# Mutating a minibinder against RraB

The target is the bacterial ribonuclease E inhibitor RraB.

Target sequence: MIDLPDDENGDVLRRMVARGDDLSRPRIVDFTQVFPTEAAARAFAAKAEADGLFAVVAMTETAENLPWDVVIEHAIAPSHAAVTALELQLAAMAESFGGRADGWGCESVIGDEPLQRPLR

Starting minibinder: NEDLEEVPVKIDIYEDEDGDIVINFELVEYKDDEEFKKELKKLFKEVAEKLKKNKSVLEKLKRELYLLQRGLPGRSPKGIVKKLRRRIFRVLR

Structure prediction before any mutation:
């Protein structure tokens, strides 16, 4: 069993390993931040792209005071340290534009299965 | 496909003979997380109500749900509900 921290991210990664995932394999990991306005979302996306990250801006009608999302997609091996560091970095950036973090996720990589999405 | 067997939630949606929208889900992971089950039931009730008013998007939603299930494995229960809500309601708009 991999020695993962006892937090929400550790729980997710632990479950992935229990299903046979090889966390040393890179895959696309997505991180979502949400914003109150299109202008804020696009400003965040522009900053992320200037830092070399891939960003997709979209609107979701459902809801909330923060209907604009920016999904950051980045190819990494999802170690707890790597995922948590990028999650916190993006959360801090989002807060400077009036947004907040809204979770992360990825697909499983089991065995020698190739990435479903090319690395960037 | 066998790759969908590795997803934490399997979702099926269809219109029954009475014109009602039925959404079934099976938890592969988090089976004893009652708050997760509750939030999923709440979400799918909202989706069924909206979809009944606009059935023309049912086939597009089925396709979106298939793709979404593949993106769920590396997510917390709350993350799963948020991802599903965001993407489903984008289709329903």

Every structure and outcome here is a prediction, with no measurement of binding behind it.

## 1. R93L

The binder's last residue, Arg93, only grazes target Met59 and Glu61. With R93L, the ranking is essentially unchanged. Leucine rests against Glu61, while binder Arg86 stops packing against target Asp69, perhaps an even trade. The starting design remains the parent sequence.

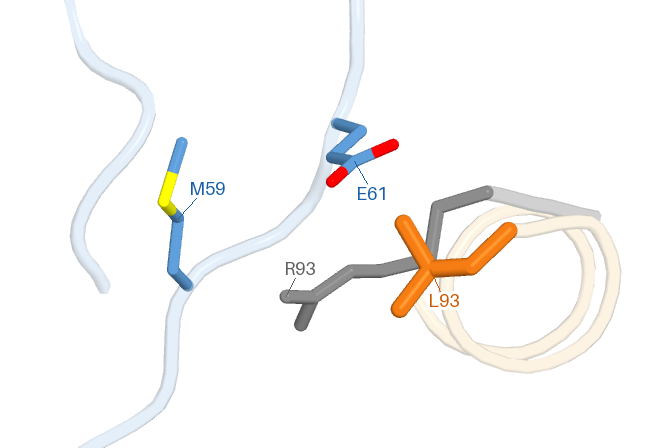
R93L near target Met59 and Glu61, with the old side chain gray, the new one orange and target residues blue. Only one of the repeated predictions is pictured each time, with dashes for its possible hydrogen bonds; the description keeps to bonds found in a majority of the models.

## 2. R70Y

Arg70, in the binder's second helix, hydrogen bonds to target Gln116. The R70Y mutant underperforms in silico. Tyrosine lies against target Leu115, but the binder shifts, losing Pro73's backbone hydrogen bond to target Arg19 and its packing against target Asp69 and Asp102. The new contact probably cannot repay those losses.

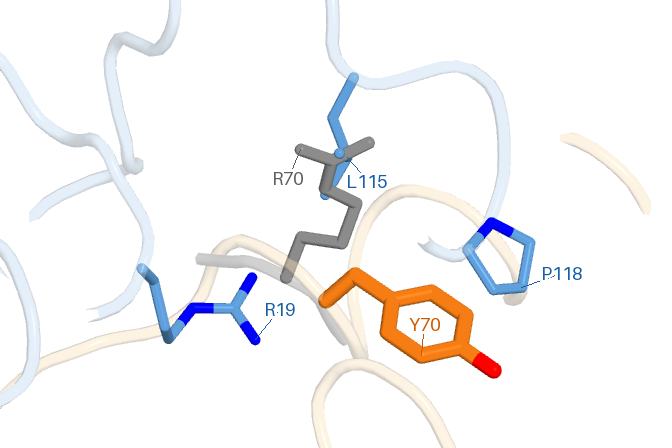
R70Y with target Arg19, Leu115 and Pro118, the old binder laid onto the new pose.

## 3. E29D, L72Q, R75H

Binder Glu29 forms salt bridges with target Arg15 and Arg19, and Leu72 has no steady partner. Arg75, in the loop after the second helix, pairs with target Asp30 and lies against Trp104 and Gly105. Together, the mutations rank far worse, and the binder cannot be placed reliably. Shortening two salt-bridging side chains may contribute, but their effects are inseparable here.

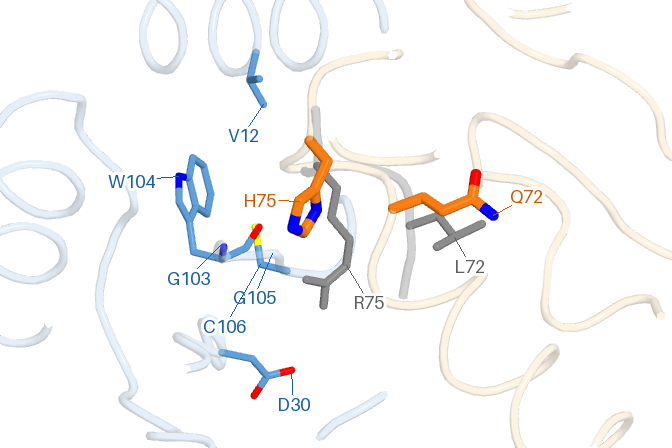
R75H and L72Q with target Asp30, Trp104 and Gly105.

## 4. E6D, G74F, R75W

Binder Glu6 touches target Ile110, Gly74 hydrogen bonds backbone to backbone with target Cys106, and Arg75 reaches target Asp30. The modelled interface deteriorates sharply, leaving no dependable pose. Adjacent aromatic rings could crowd a loop that runs so close to the target's backbone, though no single mutation can be blamed.

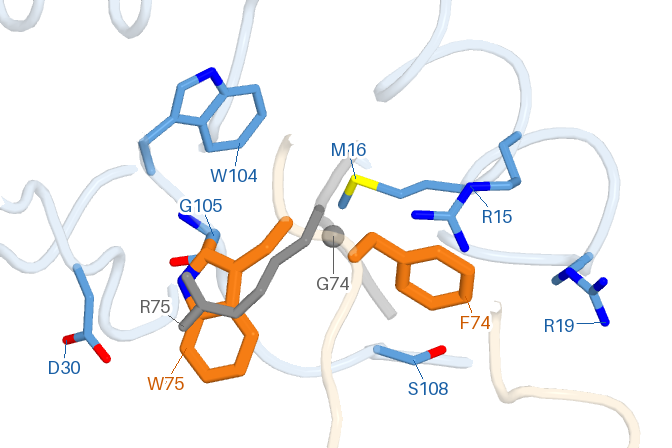
G74F and R75W with target Arg15, Asp30 and Trp104.

## 5. R75I, S76T, K82N

Alongside Arg75 and its bridge to target Asp30, this mutant changes Ser76, which hydrogen bonds to target Glu8, and third-helix Lys82, which pairs with target Asp102. It ranks worse, with the binder's placement uncertain. Removing two positive charges that face acidic residues is one possible cause.

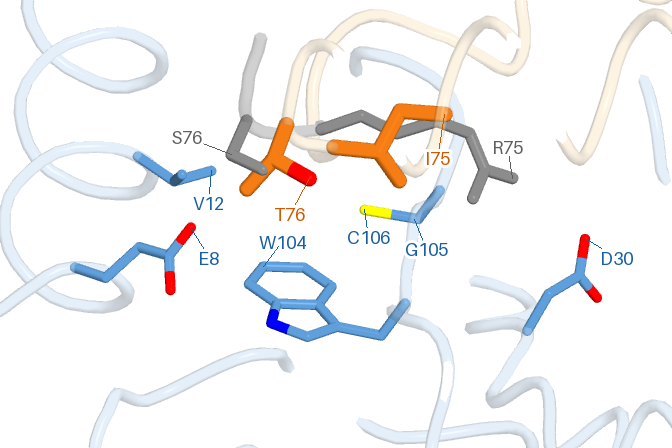
R75I and S76T with target Glu8, Asp30 and Trp104.

## 6. E46F, P73I, S76T

Glu46, in the binder's first helix, has no steady target contact. Pro73 hydrogen bonds through its backbone to target Arg19, and Ser76 bonds to target Glu8. This mutant outperforms the parent sequence in silico and replaces it.

The pose shifts. Ile73 lies against target Arg15 and Arg19, and its backbone now bonds to Arg15. Thr76 rests against target Trp104 and bonds to that residue's backbone through both its own backbone and its hydroxyl. Binder Glu29 and Tyr30 gain contacts with Arg15, although Lys82 leaves target Asp102 and binder Asp33 comes close to the like-charged target Glu8. Since Phe46 finds no steady partner, better anchoring around positions 73 and 76 is the likely explanation, but no mutation is isolated.

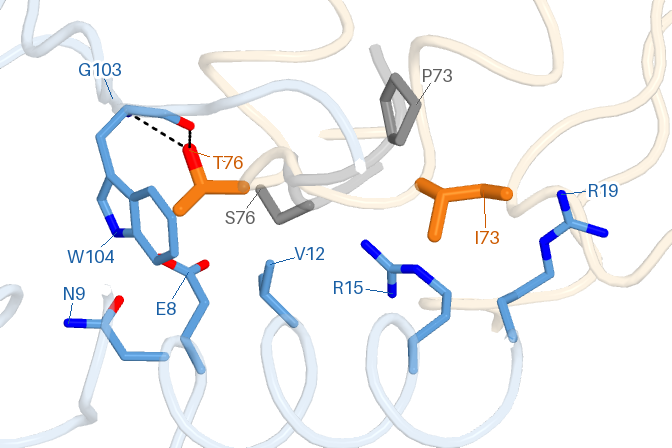
P73I and S76T with target Glu8, Arg15, Arg19 and Trp104.

## 7. E6D, I73K, R86M

In the new parent sequence, Glu6 just brushes target Arg19, Ile73 lies against target Arg15 and Arg19, and Arg86 pairs with target Asp69. The modelled interface deteriorates. Asp6 gains a salt bridge to Arg19 and Phe46 reaches target Thr62, but Lys73 keeps only the backbone bond to Arg15, Met86 has no steady partner, and Arg85 stops packing against Thr62. Replacing a hydrophobic contact with a positive charge beside target arginines is plausibly part of the cost.

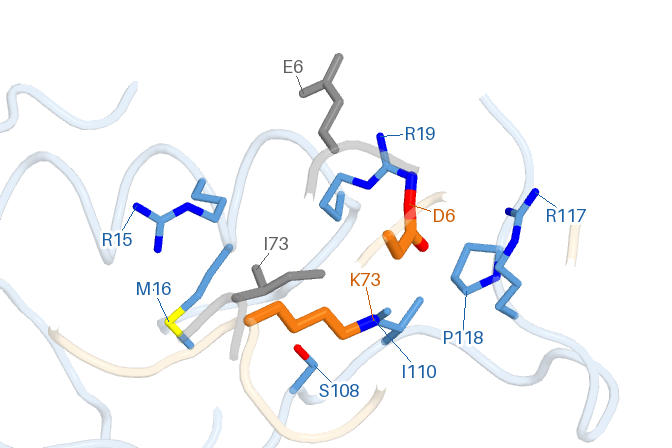
I73K and E6D with target Arg15, Met16 and Arg19.

## 8. R75K, P77V, F89Y

Binder Arg75 now bonds through its backbone to target Arg15, besides pairing with Asp30 and touching Gly105. In the third helix, Pro77 meets target Glu8, and Phe89 covers target Glu61 and Thr62. The mutant underperforms badly in silico, and no convincing complex emerges. Proline often suits the start of a helix, so losing it may loosen this junction, though the other mutations could equally be responsible.

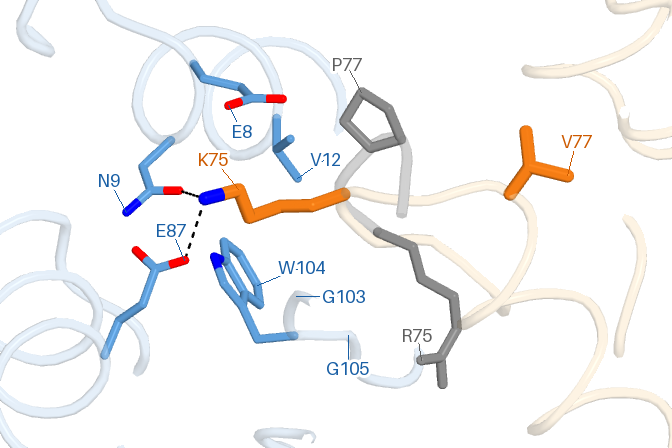
R75K and P77V with target Glu8, Val12 and Trp104.

## 9. E5R, K82F, R85N

Binder Glu5 forms a salt bridge with target Arg19, Lys82 now touches target Thr32 and pairs with Asp69, and Arg85 hydrogen bonds to target Thr62. The ranking falls steeply, and the docking becomes unreliable. Reversing one charge and removing another rules out both salt bridges, a plausible combined cause.

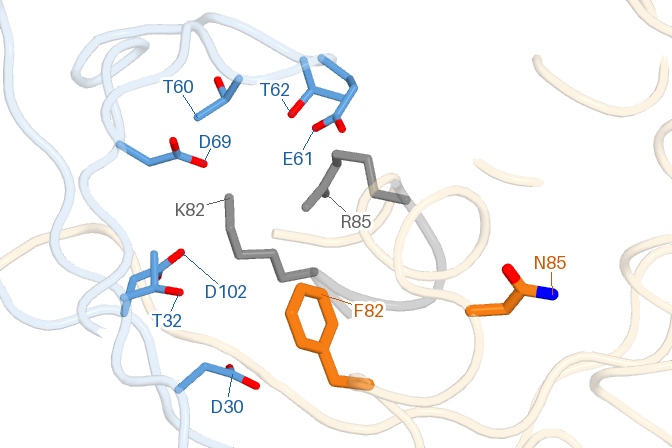
K82F and R85N with target Thr32, Thr62 and Asp69, the mutant laid onto the earlier pose.

## 10. E6N

Binder Glu6 sits in a loop, only lightly touching target Arg19. E6N ranks far worse and leaves the binding mode unresolved. So slight a contact hardly explains this. Negative charge near Arg19 may matter, which would fit Asp6 forming a salt bridge there in mutant 7.

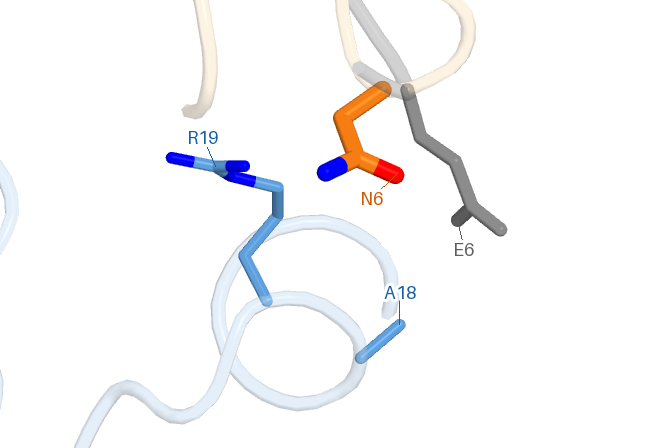
E6N with target Ala18 and Arg19, the mutant laid onto the earlier pose.

## 11. K78W

Lys78, early in the binder's third helix, lies against target Asp102. With tryptophan there, the modelled interface deteriorates severely and no trustworthy pose remains. A flexible, positive side chain probably suits this acidic spot better than a bulky neutral ring.

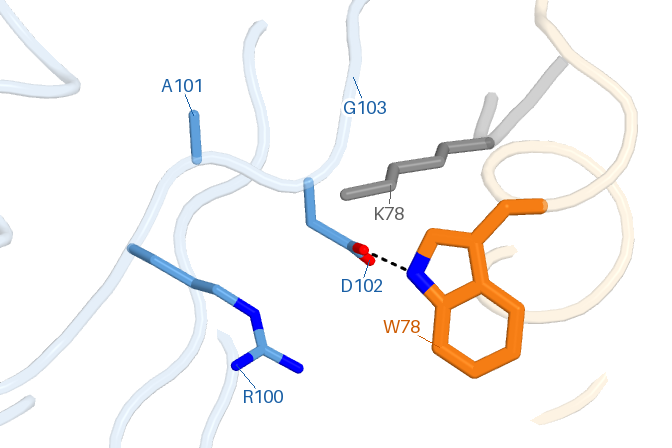
K78W with target Arg100, Asp102 and Gly103.

## 12. R70S, K78F, R85L

Binder Arg70 now sits near the like-charged target Arg19, Lys78 touches target Asp102, and Arg85 hydrogen bonds to target Thr62. The combination ranks far below the parent sequence, without a settled pose. Any repulsion relieved at position 70 may be outweighed by another ring at 78 and a leucine side chain that cannot hydrogen bond at 85.

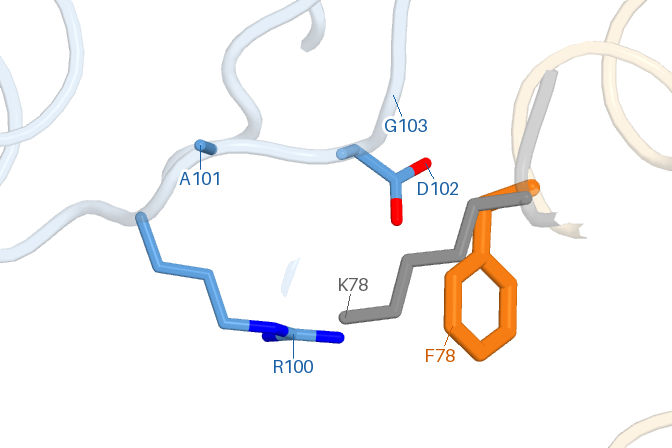
K78F with target Arg100 and Asp102, the mutant laid onto the earlier pose.

## 13. E29K

The binder's loop residue Glu29 lies against target Arg15. E29K underperforms by a wide margin in silico, and the binder's position becomes uncertain. The likely reason is repulsion, since the mutation puts a positive charge beside an arginine that several binder residues gather around.

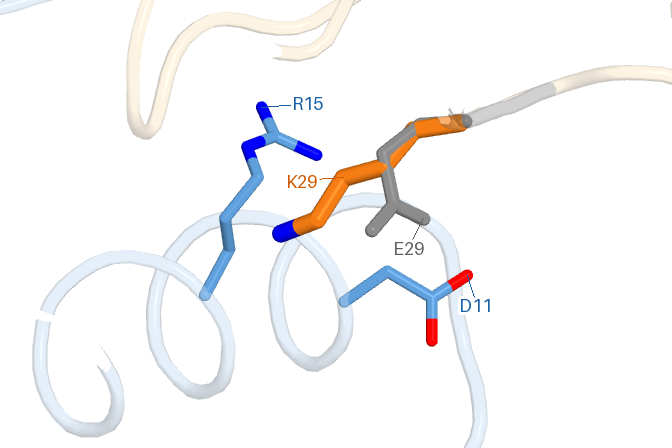
E29K with target Asp11 and Arg15, the mutant laid onto the earlier pose.

## 14. T76V

Binder Thr76 rests against target Trp104 and bonds to its backbone through both main chain and side chain. T76V ranks far worse, yielding no credible docking. Valine has nearly the same shape but a methyl in place of the hydroxyl, so the side-chain hydrogen bond appears to be what matters.

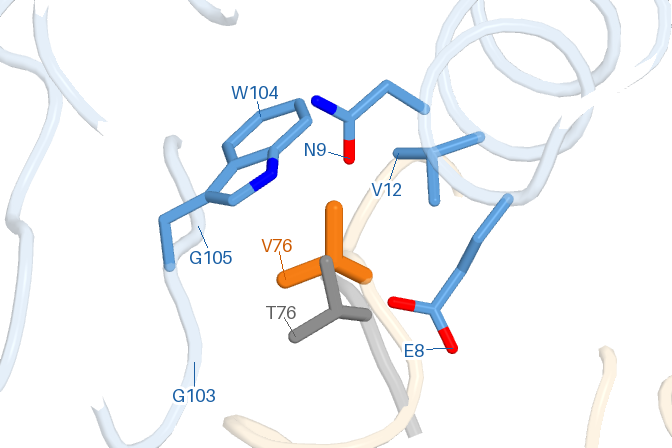
T76V with target Glu8, Gly103 and Trp104, the mutant laid onto the earlier pose.

## 15. I73V, R75K, P77D

Binder Ile73 lies against target Arg15 and Arg19, Arg75 contacts target Arg15, Asp30 and Gly105, and Pro77 touches target Glu8. The modelled interface deteriorates drastically, and the pose is no longer well defined. Aspartate could repel Glu8, and valine offers less packing surface. R75K also appears in mutant 8, but neither mutant tests it alone.

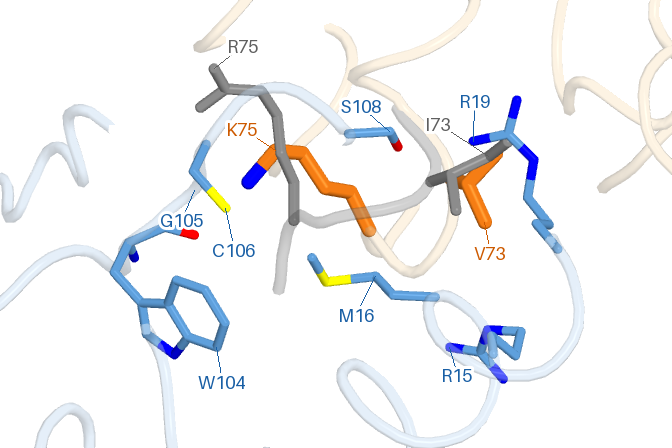
R75K and I73V with target Arg15, Arg19 and Gly105.

## 16. K78H, R85L, R86Y

Along the binder's third helix, Lys78 touches target Asp102, Arg85 bonds to target Thr62, and Arg86 pairs with target Asp69. This mutant ranks much worse and cannot be docked with confidence. Stripping so much positive charge from a helix facing acidic residues is a reasonable explanation, although the individual costs are unknown.

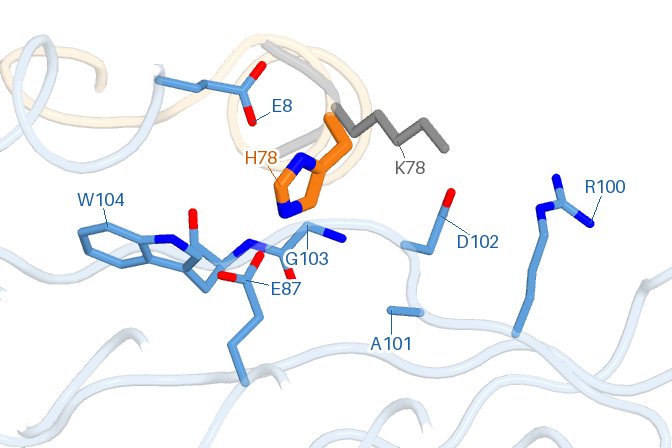
K78H with target Arg100, Asp102 and Trp104, the mutant laid onto the earlier pose.

## 17. R75S

Binder Arg75 pairs with target Asp30, touches Gly105 and bonds through its backbone to Arg15. With R75S, the modelled interface improves greatly, and this mutant becomes the parent sequence.

Serine keeps only the backbone bond. Binder Glu6 gains contact with target Ala18, and Ile73 with target Ser108, while Tyr30 and Arg85 lose packing against target Arg15 and Thr62, respectively. The salt bridge to Asp30 is evidently dispensable in this design. A small side chain may let the loop settle more comfortably. That would fit the poor showing of histidine, tryptophan, isoleucine and lysine here, although each came with other mutations.

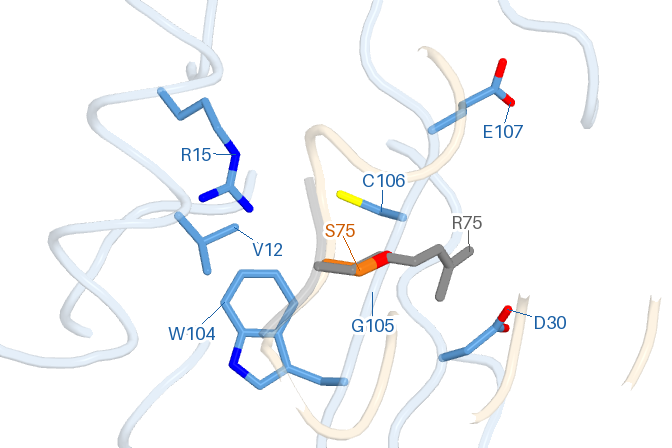
R75S with target Arg15, Asp30 and Gly105.

## 18. I73H, P77I, K82R

Binder Ile73 now nestles among target Arg15, Met16, Arg19 and Ser108. Pro77 touches target Glu8, and Lys82 touches target Thr32 and pairs with Asp69. The mutant underperforms heavily in silico.

Each replacement adds a hydrogen bond: His73 to Arg19, the Ile77 backbone to Glu8, and Arg82 to Thr32. However, His73 no longer packs against Met16 or Ser108, and binder Glu6 loses Ala18 and Arg19. The lost packing may outweigh the added bonds, though the contacts only partly explain so large a drop.

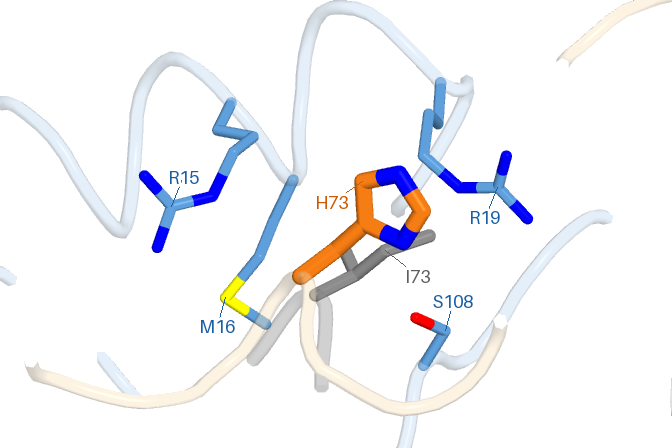
I73H with target Arg15, Met16, Arg19 and Ser108.

## What RraB wants from a binder

The best design is mutant 17, which carries E46F, P73I, S76T and R75S. It ranks far better than the start, and its interface is predicted with confidence.

Final sequence: NEDLEEVPVKIDIYEDEDGDIVINFELVEYKDDEEFKKELKKLFKFVAEKLKKNKSVLEKLKRELYLLQRGLIGSTPKGIVKKLRRRIFRVLR

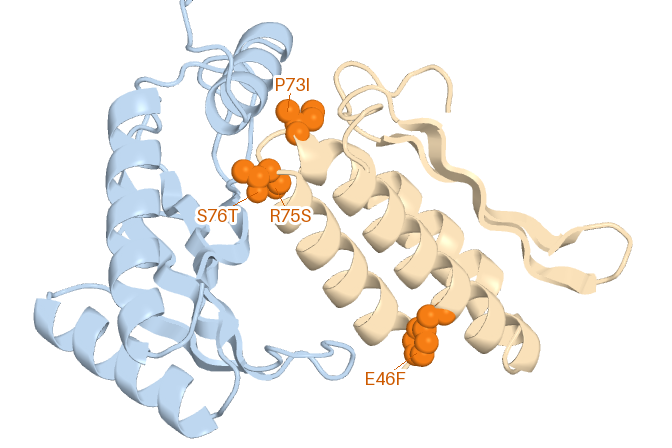
The final complex, with the target pale blue, the binder pale orange and side chains that differ from the start as orange spheres.

The predictions favor an interface built around binder positions 73 to 76. Isoleucine at 73 supplies hydrophobic packing among target Arg15, Met16, Arg19 and Ser108, and Gly74 bonds to the backbone of target Cys106. Position 75 does best with a small serine, its backbone bonded to Arg15. Position 76 calls for a hydroxyl to engage the backbone of target Trp104, with threonine the favored choice.

On one flank, the predictions favor acidic residues at binder positions 6 and 29, facing target Arg19 and Arg15. On the other, they favor a basic third helix, with Lys78 at target Asp102, Lys82 at Asp69 and Arg85 bonded to Thr62. Pro77 and Phe89 add packing, though they, like Gly74, Lys82 and Arg85, are never mutated alone.

The changes to avoid are neutralizing position 6, making 29 positive, removing the hydroxyl at 76, and putting a bulky ring at 78. Extra polar contacts are no guarantee of a better prediction, and the largest gain here comes from a mutation that gives up a salt bridge.